The target is the Inhibitor I9 domain of the subtilisin-like protease SBT5.6 from Arabidopsis thaliana. The site is a sheet face rich in aromatic and aliphatic side chains, bordered by more polar loops.

Target sequence: VYIVYFGEHKGDKAFHEIEEHHHSYLQSVKESEEDARASLLYSYKHSINGFAAELTPDQASKLEKLAEVVSVFKSHPRK

The starting design is a 67-residue minibinder with two helices: SMAEIRRLGAEIADLATRAGAELRLLARNKRDPGTMTAEERQQTMDRVIALFARLLDVQEAHRRALQ

The predicted pose of the binder on its target:
Amino acid sequence: VYIVYFGEHKGDKAFHEIEEHHHSYLQSVKESEEDARASLLYSYKHSINGFAAELTPDQASKLEKLAEVVSVFKSHPRK
Amino acid sequence: SMAEIRRLGAEIADLATRAGAELRLLARNKRDPGTMTAEERQQTMDRVIALFARLLDVQEAHRRALQ
Repeated sequence: VYIVYFGEHKGDKAFHEIEEHHHSYLQSVKESEEDARASLLYSYKHSINGFAAELTPDQASKLEKLAEVVSVFKSHPRK
Repeated sequence: SMAEIRRLGAEIADLATRAGAELRLLARNKRDPGTMTAEERQQTMDRVIALFARLLDVQEAHRRALQ
């Protein structure tokens, strides 16, 4: 599982707009909309602007290079 | 139970708030490298990783409790 962090929230965007934005970034590195949707674990919309998704290292690297992406790092649930 | 769902939701909010604060510190350090020592940066990253590991566990438990 990778965490993709975009930085602080950009003002008063609605949560669905934030979620759509997260989904569009996933689609940019996945083969299809279905693959992107299946790989998304959580969208963080309140305290964090980011998402948790199943990515390959290559996909994570592609996202890390995007200007709006502040950080990409790997994480695992402990259980 | 509704009590478990409320407890897990509150823990998610708390962990997300804590992780967000740590991430903002790291973002500031990336923009201005003089804001942290290497030791401080590593300690902050370790806390972020631990917070997300816990957050993912609690989010999964919360999702299951809602089923």

Structures and outcomes alike come from computation, and no binding has been measured. Each mutant is compared with the reference, the best design so far, and every swap is in the binder. At the start, binder L23 and F52 lie against a hydrophobic patch around target I48 and F73, while helix 2 runs on past target Y42 and Y44.

The first mutant carries Q59R. In helix 2, Q59 rests against target Y42 and Y44 and hydrogen-bonds to the latter. The mutant is far inferior by the score, and the model cannot place it reliably on the target. Arginine may be too long to reproduce the polar contact of the neutral amide.

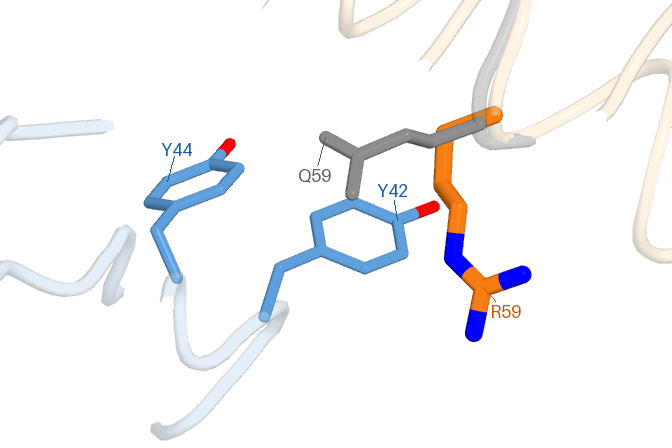
Q59R beside target Y42 and Y44, with the mutant laid onto the reference pose and the old side chain gray, the new one orange and target residues blue. In every panel, a dashed line is a polar contact in that particular model; a bond that most other predictions lack is treated as absent in the text.

I49D puts an acid in place of a helix 2 isoleucine that only grazes target S75. Predicted binding is much weaker, and no dependable pose emerges. In this setting the carboxylate may lose water near the hydrophobic patch without finding a partner.

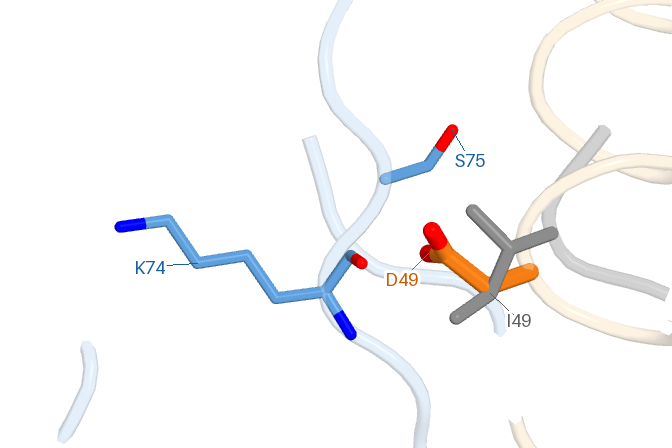
I49D with target K74 and S75.

A19L enlarges a helix 1 alanine that lightly contacts target I48. This mutant is inferior by the score. Leucine does pack against I48, and binder L26 reaches target F73, but binder F52, A53 and L56 lose target I48, R78 and S75, respectively. The extra bulk seems to cost helix 2 some of its fit.

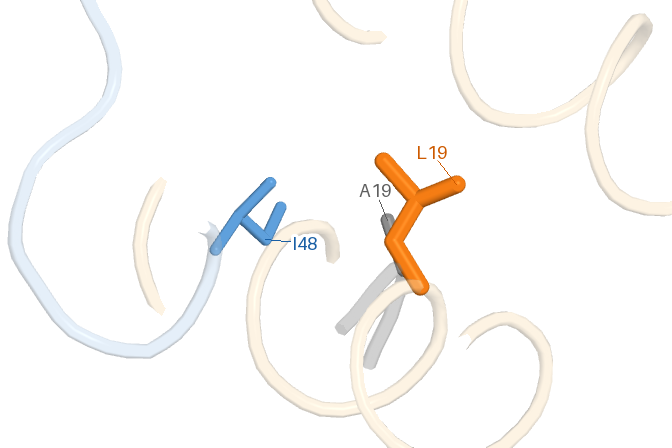
A19L with target I48.

K30Y and F52L are tested together. K30 hydrogen-bonds to the backbone of target V70, and F52 sits among target I3, Y44, I48 and F73. The pair is predicted to bind far more weakly, with no convincing placement. Losing the central phenyl ring could be the cause, although this mutant does not separate the swaps.

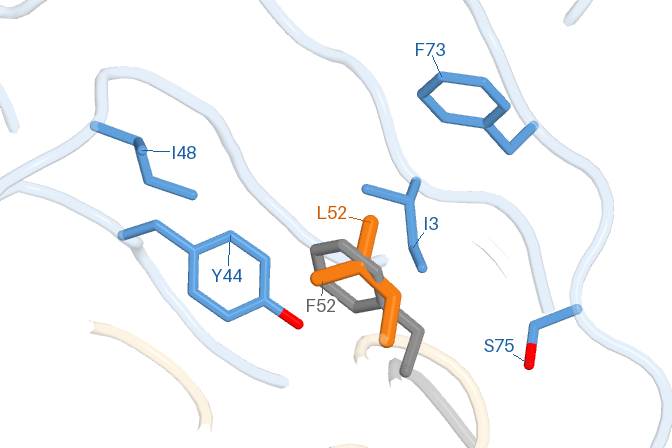
F52L among target I3, Y44, I48, F73 and S75.

The next mutant combines L23K and L56A. L23 covers target Y5, I48 and F73, while L56 lies against target V1, Y42 and S75 to P77. By the score it is much inferior, and its position is uncertain. One swap brings charge to a nonpolar surface and the other removes packing, so either could be responsible.

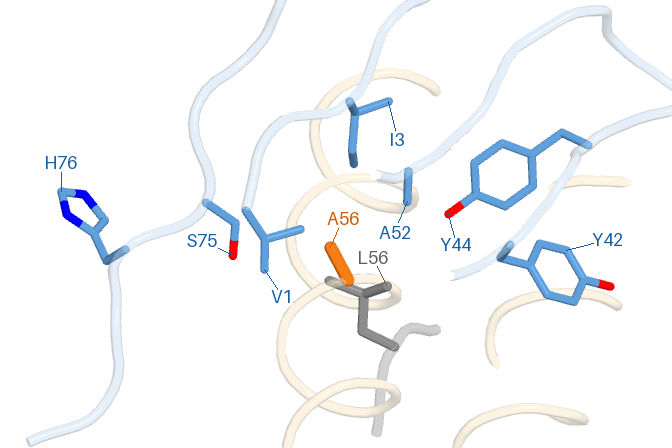
L56A with target V1, I3, Y42, Y44, A52, S75 and H76.

A27I enlarges a residue at the fringe of target Y5 and V70, and L56T accompanies it, altering the leucine that spans target V1, Y42 and S75 to P77. The prediction is for much weaker binding, without a trustworthy pose. A side chain shorter than leucine may leave a gap at binder position 56, but neither swap tried there is tested alone.

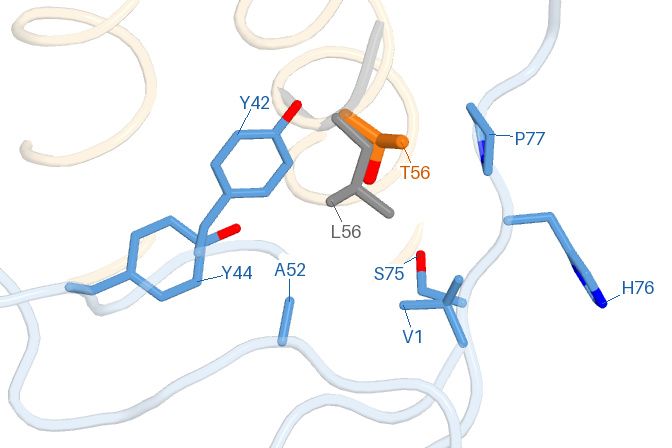
L56T, laid onto the reference pose, with target V1, Y42, Y44, A52 and S75 to P77.

A16D and T17I change neighbors in helix 1. A16 makes slight contact with target S47 and I48, and T17 hydrogen-bonds to S47. The mutant is superior by the score and becomes the reference, with both swaps retained. D16 hydrogen-bonds to the backbone of target H46, S47 and I48, whereas I17 only brushes S47. Binder A13 gains packing on target H46, and binder R24 and E60 gain hydrogen bonds to target S47 and Y42. A carboxylate suits a loop that presents backbone NH groups, which plausibly explains the gain, though I17 may contribute.

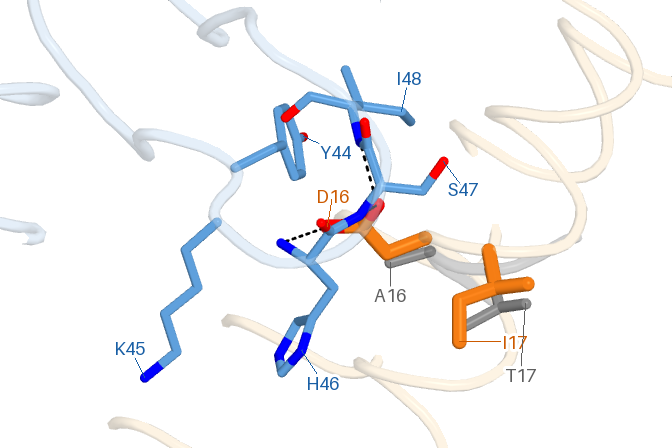
A16D and T17I beside the target segment from Y44 to I48.

I49D and F52L are now combined. In this reference I49 packs against target F73, and F52 against target I3, Y44, I48 and F73. The result is far inferior by the score, and the model settles on no reliable arrangement. Both swaps take hydrophobic surface from the same patch, probably more than this pose tolerates.

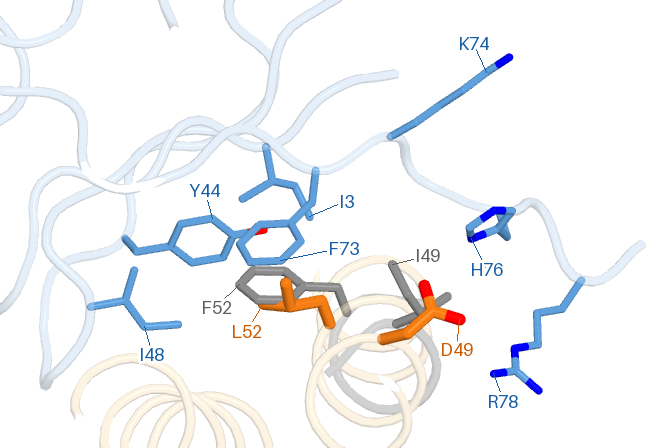
F52L and I49D with target I3, Y44, I48, F73, K74, H76 and R78.

F52L alone replaces only the ring that lies among target I3, Y44, I48 and F73. It is predicted to bind much more weakly. Leucine keeps I3 and F73 but no longer reaches Y44 or I48. Binder L56 also loses target Y42 and H76, and binder D57 loses target P77. In this pose, the larger ring appears necessary to fill the patch and seat helix 2.

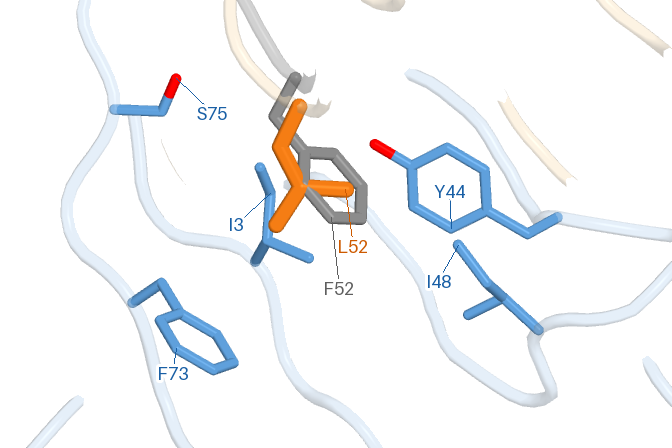
F52L with target I3, Y44, I48, F73 and S75.

Another mutant pairs F52L, at that same patch, with A53S, where alanine touches target R78. It too is far inferior by the score. L52 keeps only target I3, S53 skims target S75 and H76, and binder L56 loses target Y42, S75 and H76. F52L suffices for a drop this large, so little can be said of the serine except that it does not compensate.

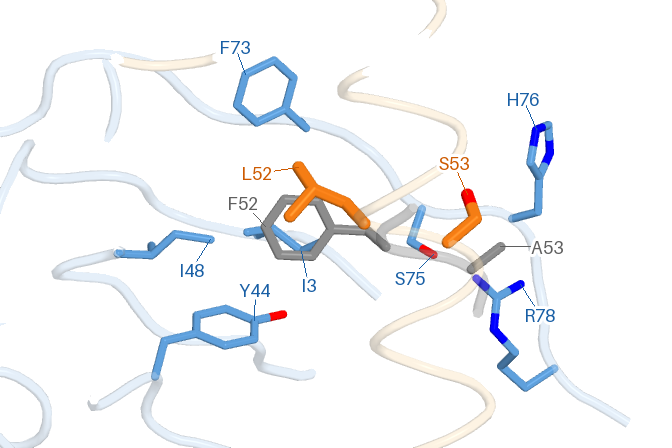
F52L and A53S with target I3, Y44, I48, F73, S75, H76 and R78.

K30E and I49D place an acid in each helix. K30 bonds to the backbone of target V70, and I49 lies against target F73. This mutant is predicted to bind far more tightly and becomes the reference, carrying both swaps forward. The binder shifts on the target. E30 hydrogen-bonds to target S71 and packs against F73, while D49 bonds to target S75 and the backbone of H76. Binder D16 gives up the backbone of target S47 and I48 but gains a bond to Y42, which binder I12 now also touches. The new pose apparently gives D49 partners it lacked in earlier mutants. E30 may enable the shift, but it is never tested alone.

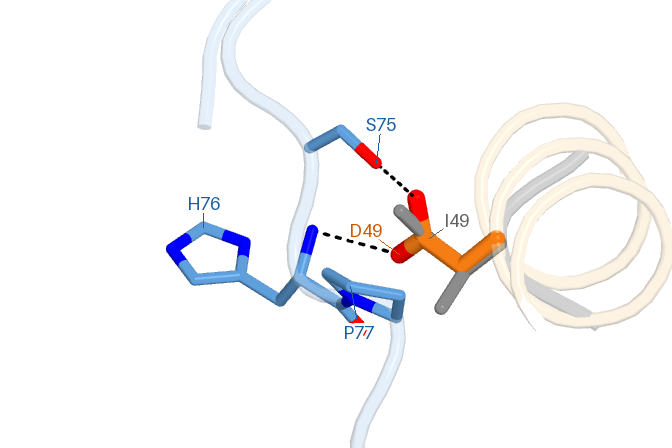
I49D with target S75, H76 and P77, with the previous binder laid onto the mutant's pose.

Q59H alters a glutamine that now hydrogen-bonds to the backbone of target L41. By the score, the mutant is much inferior. Histidine rests against target Y42 without making that bond, and binder M45 loses target F73. Taken with Q59R, this suggests that the reach and bonding geometry of glutamine matter here.

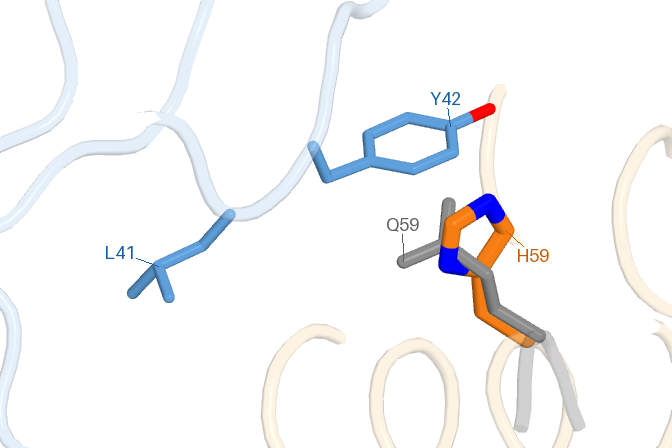
Q59H with target L41 and Y42.

D16Q is combined with R41F. D16 bonds to target Y42 and the backbone of K45 and H46, while R41 scarcely meets target F73. Much weaker binding is predicted, and the pose moves again. Q16 still lies against target Y44 and H46, but only its backbone forms a hydrogen bond, to target S47. F41 finds no consistent partner. Binder F52 returns to target I3 and Y44, while binder I12, I17 and A19 lose contacts. Loss of the carboxylate's hydrogen bonds is the likelier cause.

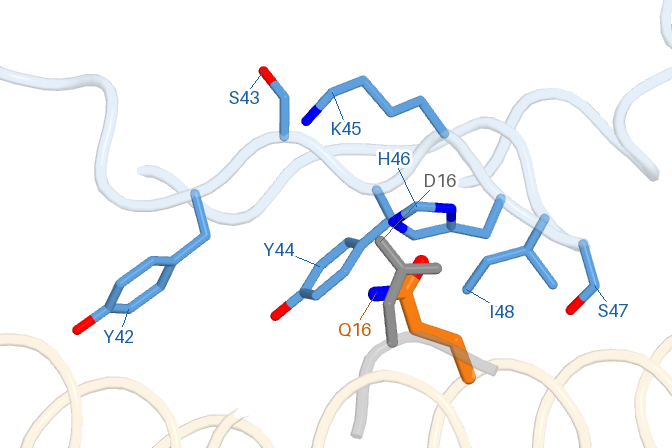
D16Q beside the target segment from Y42 to I48.

A19F puts a ring where alanine now packs against target Y44. The mutant proves far inferior by the score. F19 touches target I3, Y44 and I48, and binder L23 and R24 gain I48. However, binder I17 loses target H46, and binder M45 loses target F73 and S75. As with A19L, bulk here seems to buy local contact at the expense of the wider fit.

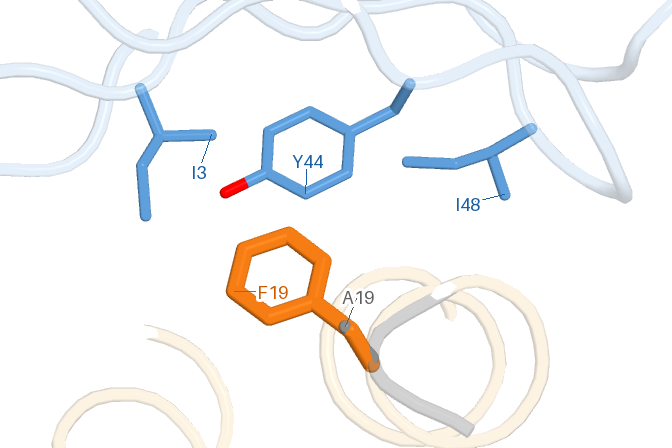
A19F with target I3, Y44 and I48.

F52L is tried on the current reference, in which the phenylalanine contacts target V1, L41, A52 and P77. The mutant is predicted to bind more tightly, and the swap is kept in the new reference. Leucine retains target A52 and P77, while binder L55 loses target Y44. Fewer contacts do not by themselves explain a gain. The shift has moved this position off the aromatic patch, and its new aliphatic surroundings may accommodate leucine more easily.

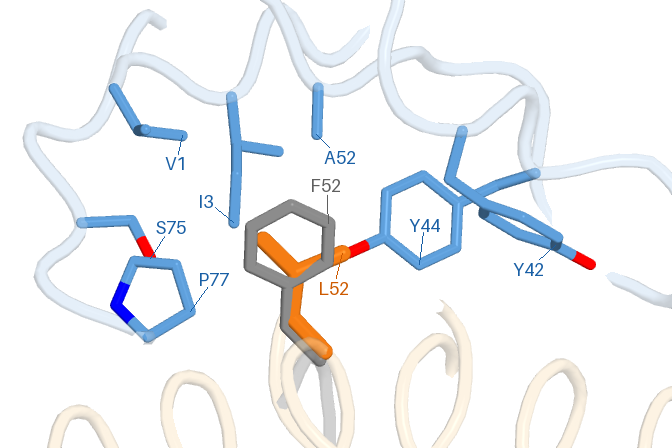
F52L with target V1, I3, Y42, Y44, A52, S75 and P77.

E30D and R41F are made together. E30 bonds to target S71 and lies against F73, which binder R41 only grazes. The score is essentially unchanged, and neither swap is kept. D30 preserves the bond to S71 and packs there instead of on F73, binder L23 gains target I48, and F41 again has no lasting contact. Either acid seems adequate at position 30. The apparent tolerance of R41F also points to D16Q as the cause of the earlier loss.

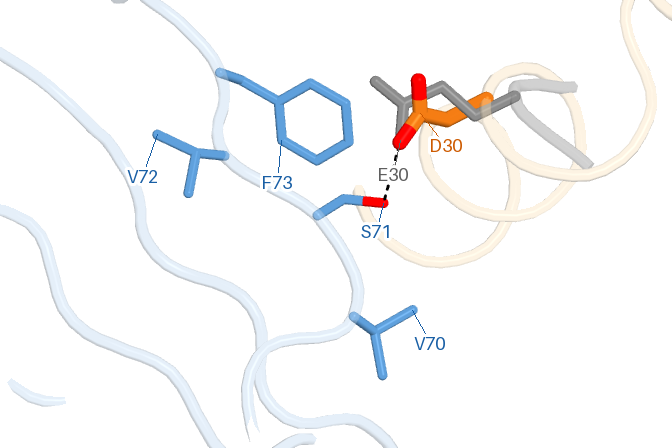
E30D beside target V70, S71, V72 and F73.

The best design carries A16D, T17I, K30E, I49D and F52L. It is far superior to the start by the score, and its interface is predicted with confidence.

Final sequence: SMAEIRRLGAEIADLDIRAGAELRLLARNERDPGTMTAEERQQTMDRVDALLARLLDVQEAHRRALQ

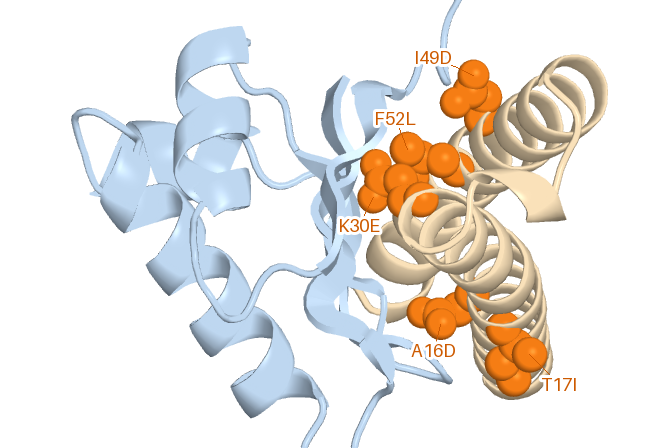
The final complex, with the target pale blue, the binder pale orange and side chains that differ from the start shown as orange spheres.

For this target, the predictions favor a hydrophobic center ringed by hydrogen bonds. Binder L23 covers target I3, Y5, Y44 and F73, supported by binder L26, A27 and M45, while binder L55 and L56 meet target Y42 and L41. At the rim, they favor aspartate at binder position 16 for target Y42 and the K45–H46 backbone. They also favor an acid at position 30 for target S71, together with aspartate at 49 for target S75 and H76, and glutamine at 59 for the target L41 backbone. Binder R24 and D57 add salt bridges to target E8 and R78.

The predictions disfavor bulk at binder position 19 and arginine or histidine at 59. Less certainly, since those swaps come only in pairs, they disfavor charge at 23, glutamine at 16 and shorter side chains at 56. Binder positions 49 and 52 depend on the pose: isoleucine and phenylalanine are preferred while the binder keeps its original placement, and aspartate and leucine only once it has shifted.